The target is the bacterial molybdopterin synthase sulfur carrier subunit.

Target sequence: MKIAFKLFASLADYLPAERKGNRVDLEVSSGTTVGELVRRFQVPERSAHLVLVNGVFVPAAERDRRTLADGDELAVWPPIAGG

Starting nanobody, numbered sequentially along the chain: EVQLVESGGGLVQAGGSLRLFCAASGFTEDIIMDAWLRQAPGKRREWVADILIDGLSNYADSVKDRFTISRDNAKNTVSLQMNSLKPEDTAIYFCARALRGSVGALILGNGGFDYWGQGTQVTVSS

Predicted structure:
């Protein structure tokens, strides 16, 4: 399935070279979670402060069970002190 | 009517502690973040700490390990426990609240909080 992964401010440094600005389009396997994707790009847990999927807030406790769907946009912001 | 009201400020000696409270009323939905900010004499207002609606919190480096932000949903309050206070912590402390539509731009420095309290003075004597 295809998703958009966006990492804001300094977090964009964790994106691969094929990124377009702060965004990369990914093909991921069915059942991939928000938490798995954040870890896949080695974003530290402390650096993943605000997380939205399609503009809807994802609580930190739900990240490891919130599965992504085809066409989803995952956006992650750092803490204010980090940006 | 939407209101944020701070309390708990006062005069304290260096090394002491204070706990600030922010009572929220009139709010219904779309709240994502509560925060404490402060403005010292002659300085710009600065972010101190924030707490997201799920309880995830973060702190400015200058207060990390000394201050703790928390939320009590039963009392509809946000608090800031301030320990090991220093004279440089002297400021007017404001609580503020951001809704979903504003929070992304706010974090990037391109926006502001949607609601503000009146502020409460904290004075730390040497």
């Amino acid at each position: 399935m295809k998703i958009a992964f966006k990492l804001f401010a300094s977090l964009a440094d964790y994106l691969p070279a094929e990124r377009k600005g702060n965004r990369v389009d990914l093909e991921v396997s069915s059942g991939t979670t928000v938490g798995e994707l954040v870890r896949r790009f080695q974003v530290p847990e402390r650096s993943a402060h605000l997380v939205l999927v399609n503009g809807v807030f994802v609580p930190a406790a739900e990240r490891d069970r919130r599965t992504l769907a085809d066409g989803d946009e995952l956006a992650v912001w750092p803490p204010i002190a980090g940006g | 009517e939407v209101q944020l009201v701070e309390s708990g400020g006062g005069l304290v000696q260096a090394g002491g502690s204070l706990r600030l409270f922010c009572a929220a009323s009139g709010f219904t939905e779309d709240i994502i973040m509560d925060a404490w900010l402060r403005q010292a004499p002659g300085k710009r207002r600065e972010w101190v700490a924030d707490i997201l609606i799920d309880g995830l919190s973060n702190y400015a480096d200058s207060v990390k390990d000394r201050f703790t932000i928390s939320r009590d949903n039963a009392k509809n309050t946000v608090s800031l426990q301030m320990n090991s206070l220093k004279p440089e912590d002297t400021a007017i402390y404001f609580c503020a609240r951001a809704l979903r539509g504003s929070v992304g731009a706010l974090i990037l420095g391109n926006g502001g909080f949607d609601y503000w309290g009146q502020g409460t003075q904290v004075t730390v004597s040497s």

Every structure and every effect on binding described here was computed, not measured.

## Variant 1: Four changes in CDR2

The first variant applied L52K + I53V + S57R + N58S to the nanobody's CDR2 loop. The starting design had no reliable placement on the target, so the old residues had no contacts to assign. The combination was predicted to weaken binding, and the starting design remained the running best. With its two added positive charges, the variant could not be placed reliably either, which left no contacts to explain the decline.

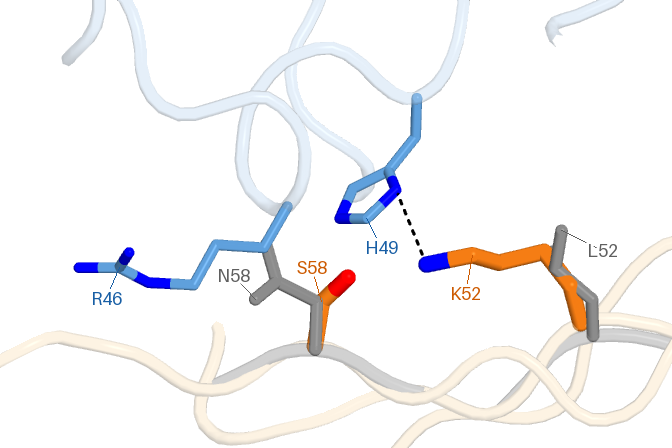
L52K and N58S near target R46 and H49, with the old binder laid onto the new pose, old side chains in gray, new ones in orange and target residues in blue. Here and below, any dashes link polar atoms that lie close in one sampled model; the text counts only contacts that most of the models share.

## Variant 2: Four changes in CDR3

R100P + V103I + G104P + I107Y changed the binder's CDR3, again at positions with no established contacts. This set was computed to be favorable and became the running best.

The nanobody now had a defined pose. Its Y107 packed against target W77, P78 and I80 and hydrogen-bonded to the backbone of P78. Binder I103 lay against target L50 and W77, P104 also rested on W77, and P100 grazed target G55. The larger nonpolar side chains probably suited the hydrophobic patch around W77, and the prolines may have stiffened the loop, though no single substitution could be credited from this variant.

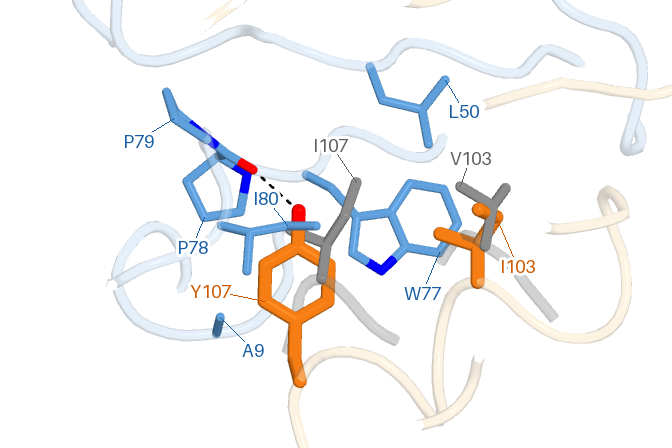
I107Y and V103I among target A9, L50, W77, P78, P79 and I80, with the old binder laid onto the new pose.

## Variant 3: I53P

In CDR2, I53P replaced an isoleucine that packed against target F57. The substitution was predicted to strengthen binding and was carried forward. Proline met the same phenylalanine, so the contacts alone did not explain the gain. Because its ring restricts the backbone, it may have held the loop in a suitable shape while still offering a nonpolar surface to F57.

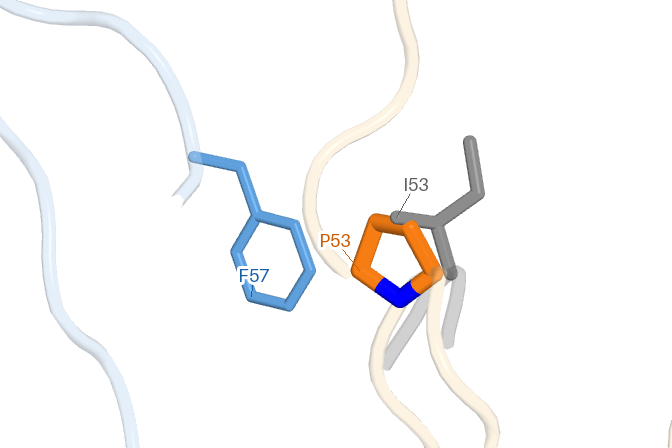
I53P beside target F57.

## Variant 4: D50E + L52V + Y107T

D50E + L52V + Y107T involved both CDR2 and CDR3. Binder D50 had hydrogen-bonded to target H49, and binder L52 had packed against target H49, L50 and F57. Y107 had touched target A9, W77, P78 and I80, with its hydrogen bond to the P78 backbone.

The result was computed to be strongly unfavorable, and variant 3 stayed the running best. No dependable pose remained. A longer acid may have misplaced the hydrogen bond, and two smaller side chains may have left gaps, but these effects could not be separated.

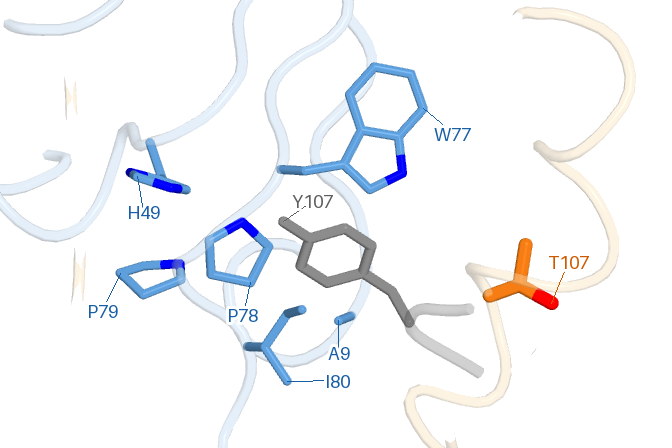
Y107T with target A9, H49, W77, P78, P79 and I80, the variant laid onto the earlier design's pose.

## Variant 5: D50L

D50L changed only the binder aspartate that hydrogen-bonded to target H49. Predicted binding weakened sharply, and the substitution was dropped. The nanobody no longer settled into a clear position. Leucine is close to aspartate in size and branching, but its side chain cannot form hydrogen bonds, which suggests that H49 needed a polar partner here.

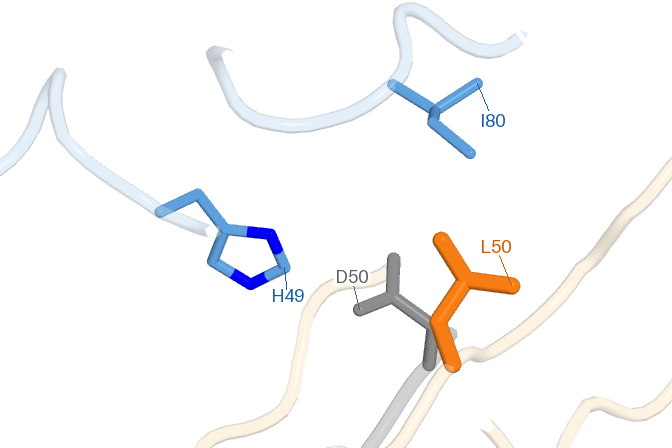
D50L near target H49 and I80.

## Variant 6: I32L + P104W + Y107W

Next came I32L + P104W + Y107W. In CDR1, I32 had packed against the target's L50, L52 and F57. Binder P104 had rested on target W77, while Y107 had covered target A9, W77, P78 and I80 and bonded to the P78 backbone. Together the substitutions were computed to be unfavorable, and none was kept.

The pose survived with a thinner interface. Binder L32 retained target L50 and F57 but lost L52, and W104 found no consistent partner. W107 packed against the same residues as the tyrosine but lacked its hydrogen bond. Any of these losses could have contributed, and the larger rings apparently offered too little in return.

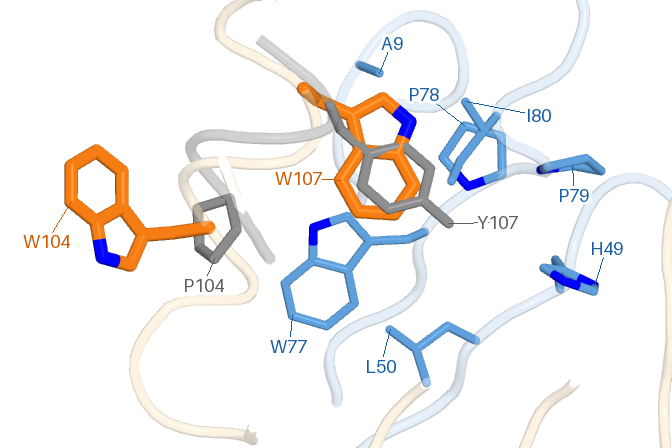
Y107W and P104W with target A9, H49, L50, W77, P78, P79 and I80.

## Variant 7: I32W

I32W put tryptophan in place of the binder isoleucine lying against target L50, L52 and F57. It was predicted to weaken binding, so the running best was unchanged. The nanobody's placement became uncertain. Although that patch of the target is hydrophobic, there was probably too little room beside it for a broad, rigid indole ring.

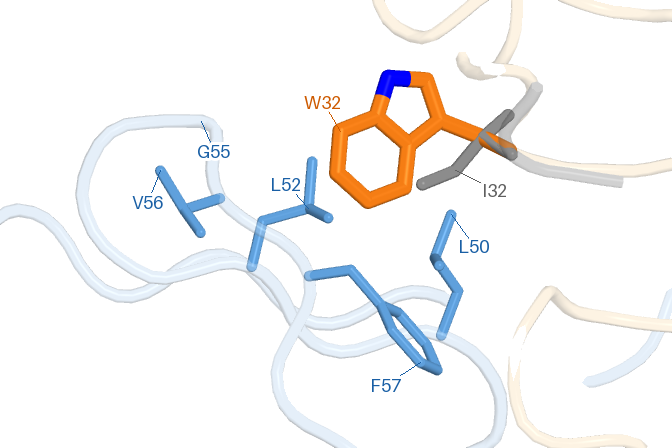
I32W beside target L50, L52, G55, V56 and F57.

## Variant 8: Changes across two loops

L52S + P53V + I103N + Y107D altered four packing residues. Binder L52 had touched target H49, L50 and F57, and P53 had shared F57. Binder I103 had met target L50 and W77, and Y107 had occupied its site around target W77, P78 and I80.

This combination was computed to be highly unfavorable and was discarded. The model could no longer place the binder with confidence. Three of the substitutions put small polar or charged groups where the target is largely nonpolar, a plausible cause because such groups pay a price for leaving water without finding new partners.

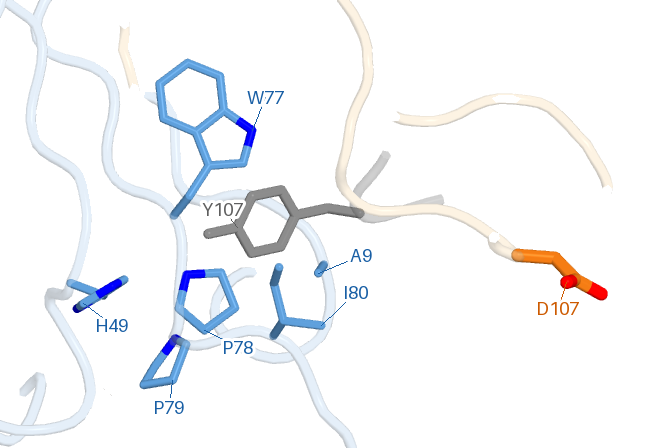
Y107D with target A9, H49, W77, P78, P79 and I80, the variant overlaid on the earlier design's pose.

## Variant 9: Y107I

Y107I restored the starting residue, removing the tyrosine that packed against target A9, W77, P78 and I80 and bonded to the P78 backbone. The predicted loss of binding was large, and tyrosine stayed. This one reversal was enough to erase the defined pose, suggesting that Y107 had been an important part of the gain in variant 2. Isoleucine is hydrophobic, but it has neither a flat ring nor a hydroxyl to offer this site.

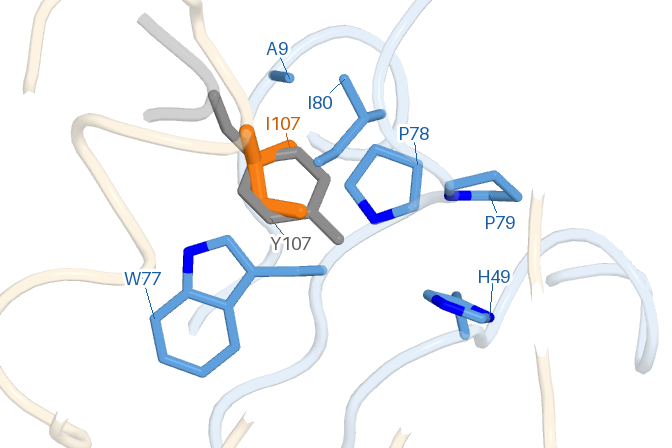
Y107I among target A9, H49, W77, P78, P79 and I80.

## Variant 10: D54F + N58L + I103F

D54F + N58L + I103F added hydrophobic bulk to the binder. D54 had packed against target F57 and P59 and hydrogen-bonded to the backbone of A60. Binder N58 had touched target P79, and I103 had lain against target L50 and W77.

The trio was predicted to weaken binding greatly and was not carried forward. It gave no trustworthy pose to inspect. Loss of the bond to A60 and crowding by the new rings were both possible causes, but neither was tested alone.

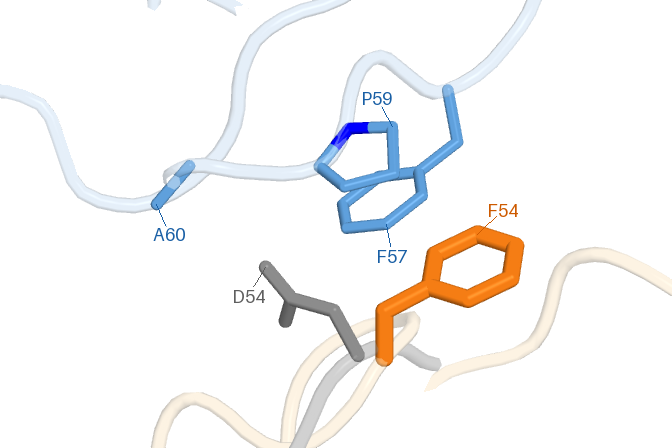
D54F near target F57, P59 and A60, with the variant laid onto the earlier design's pose.

## Variant 11: S57T

S57T added a methyl group to a binder serine that only brushed target H49. Computed binding was essentially unchanged, and variant 3 remained the running best. Threonine made the same glancing contact, as might be expected for a conservative substitution at the margin of an interface.

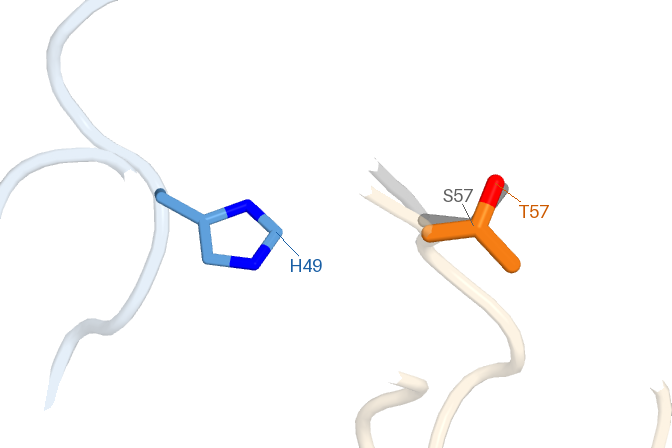
S57T beside target H49.

## Variant 12: N58A

N58A shortened the CDR2 asparagine that packed against target P79. The substitution was computed to be favorable, making this the new running best. Alanine kept the contact with P79 and also packed against target H49, while the binder's framework residue W47 lost a contact with target G82. Trimming away the polar amide may have let the loop sit more snugly against the histidine and proline rings.

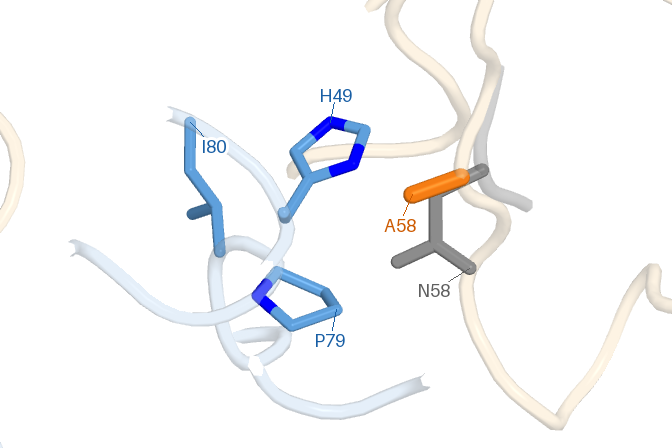
N58A with target H49, P79 and I80.

## Variant 13: D50L + S57I + L106V

In D50L + S57I + L106V, the outgoing binder residues had different roles. D50 had hydrogen-bonded to target H49, S57 had grazed it, and L106 had made no lasting contact with the target. Binding was predicted to be far weaker, so variant 12 stood. The binder again lacked a reliable pose. Since D50L alone had done much the same in variant 5, it was the likeliest cause, and little could be learned about the other two substitutions.

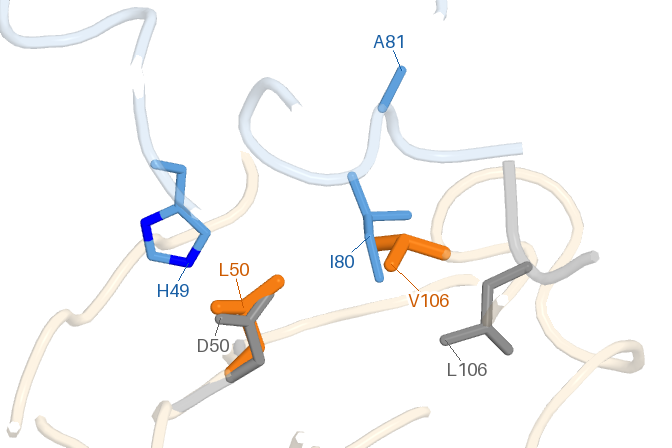
L106V and D50L near target H49, I80 and A81, with the variant overlaid on the earlier design's pose.

## Variant 14: L52F

L52F introduced an aromatic ring where the binder's leucine sat among target H49, L50 and F57. It was computed to be strongly unfavorable, and leucine was retained. No clear arrangement of the complex emerged. Both residues are hydrophobic, so shape was the probable problem: the longer, flatter phenylalanine may not have fitted the space that leucine filled.

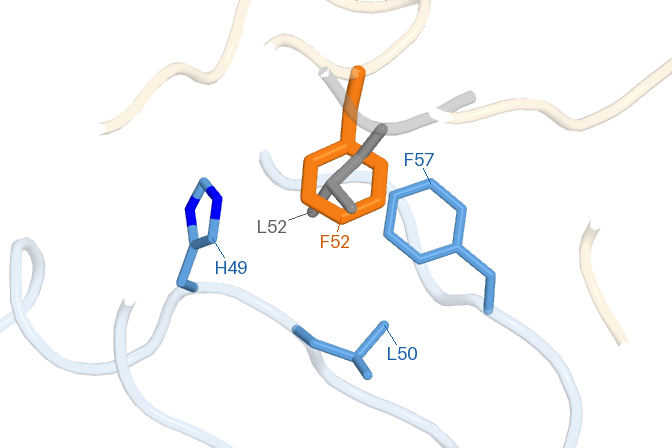
Binder substitution L52F among target H49, L50 and F57.

## Variant 15: Y107M

Y107M placed a flexible side chain where the binder's tyrosine packed against target W77, P78 and I80 and bonded to the P78 backbone. The model predicted weaker binding, and the running best held.

Methionine preserved the pose and still touched W77 and I80, but both the packing and the hydrogen bond at P78 disappeared. Its long, unbranched chain may have followed the surface better than isoleucine did, while still doing only part of the tyrosine's job.

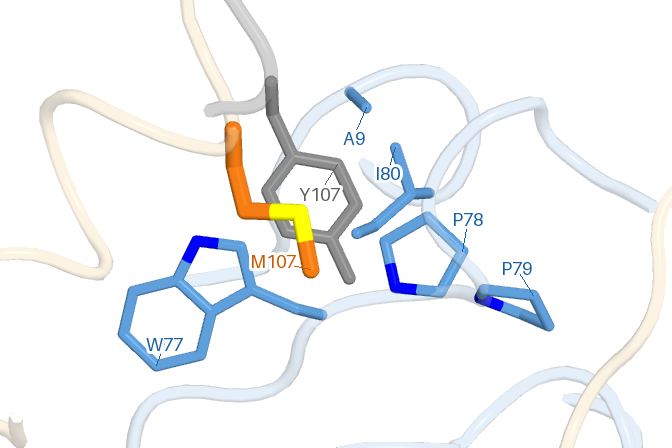
Y107M with target A9, W77, P78, P79 and I80.

## Variant 16: I32V + S57T + L106I

I32V + S57T + L106I made one conservative substitution in each CDR. In the running best, I32 packed against target L50 and F57, S57 brushed target H49, and L106 had no consistent partner. The combination was predicted to strengthen binding and became the running best.

The new side chains made only light contacts: V32 with target L50, L52 and F57, T57 with H49, and I106 with I80. Elsewhere, binder P100 now packed against target G55, and binder K64 was no longer close to the similarly charged target R46. A small readjustment of the whole interface may therefore have produced the gain. S57T had been neutral alone, which hinted at the other two substitutions without isolating either.

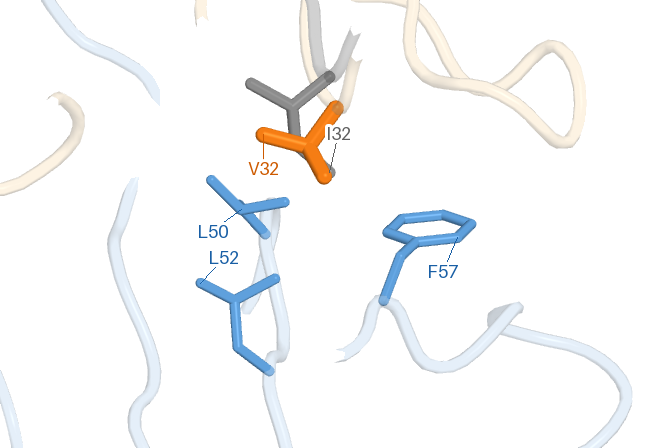
I32V beside target L50, L52 and F57.

## The resulting design

Variant 16 was the best design overall, with a confidently modelled interface and far stronger predicted binding than the start. It carried I32V + I53P + S57T + N58A + R100P + V103I + G104P + L106I + I107Y.

Final sequence: EVQLVESGGGLVQAGGSLRLFCAASGFTEDIVMDAWLRQAPGKRREWVADILPDGLTAYADSVKDRFTISRDNAKNTVSLQMNSLKPEDTAIYFCARALPGSIPAIYLGNGGFDYWGQGTQVTVSS

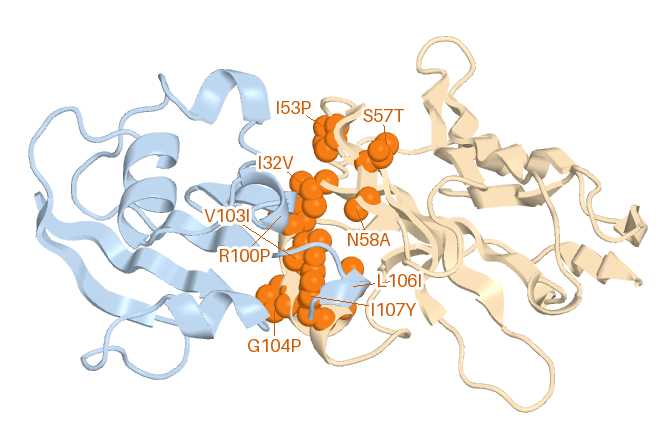
The whole final complex, with the target in pale blue, the binder in pale orange and side chains that differ from the start as orange spheres.

## What this target wants from a binder

The predictions favor closely fitted nonpolar packing with well-placed hydrogen bonds. In CDR3, tyrosine at 107 covers target W77, P78 and I80 and bonds to the P78 backbone, a combination that no tested replacement reproduced. Binder I103 and P104 share the W77 patch and P100 meets target G55, although none of these three was tested alone.

In CDR2, the favored residues are aspartate at 50 to bond with target H49, leucine at 52 to fit among target H49, L50 and F57, proline at 53 against F57, and a small alanine at 58 beside H49 and P79. Binder D54 adds a bond to the target's A60 backbone. Around these, binder L56 rests on target H49, M33 on I80, and W47 on I80 and A81. A modest aliphatic side chain, valine or isoleucine, suits binder position 32, while 57 accepts serine or threonine.

The predictions argue against aromatic bulk at binder positions 32 and 52, against giving up the hydrogen bonds of D50 or Y107, and, less directly, against making the packing residues polar. Even on this largely hydrophobic surface, the right shape appeared to matter more than a bigger or greasier side chain.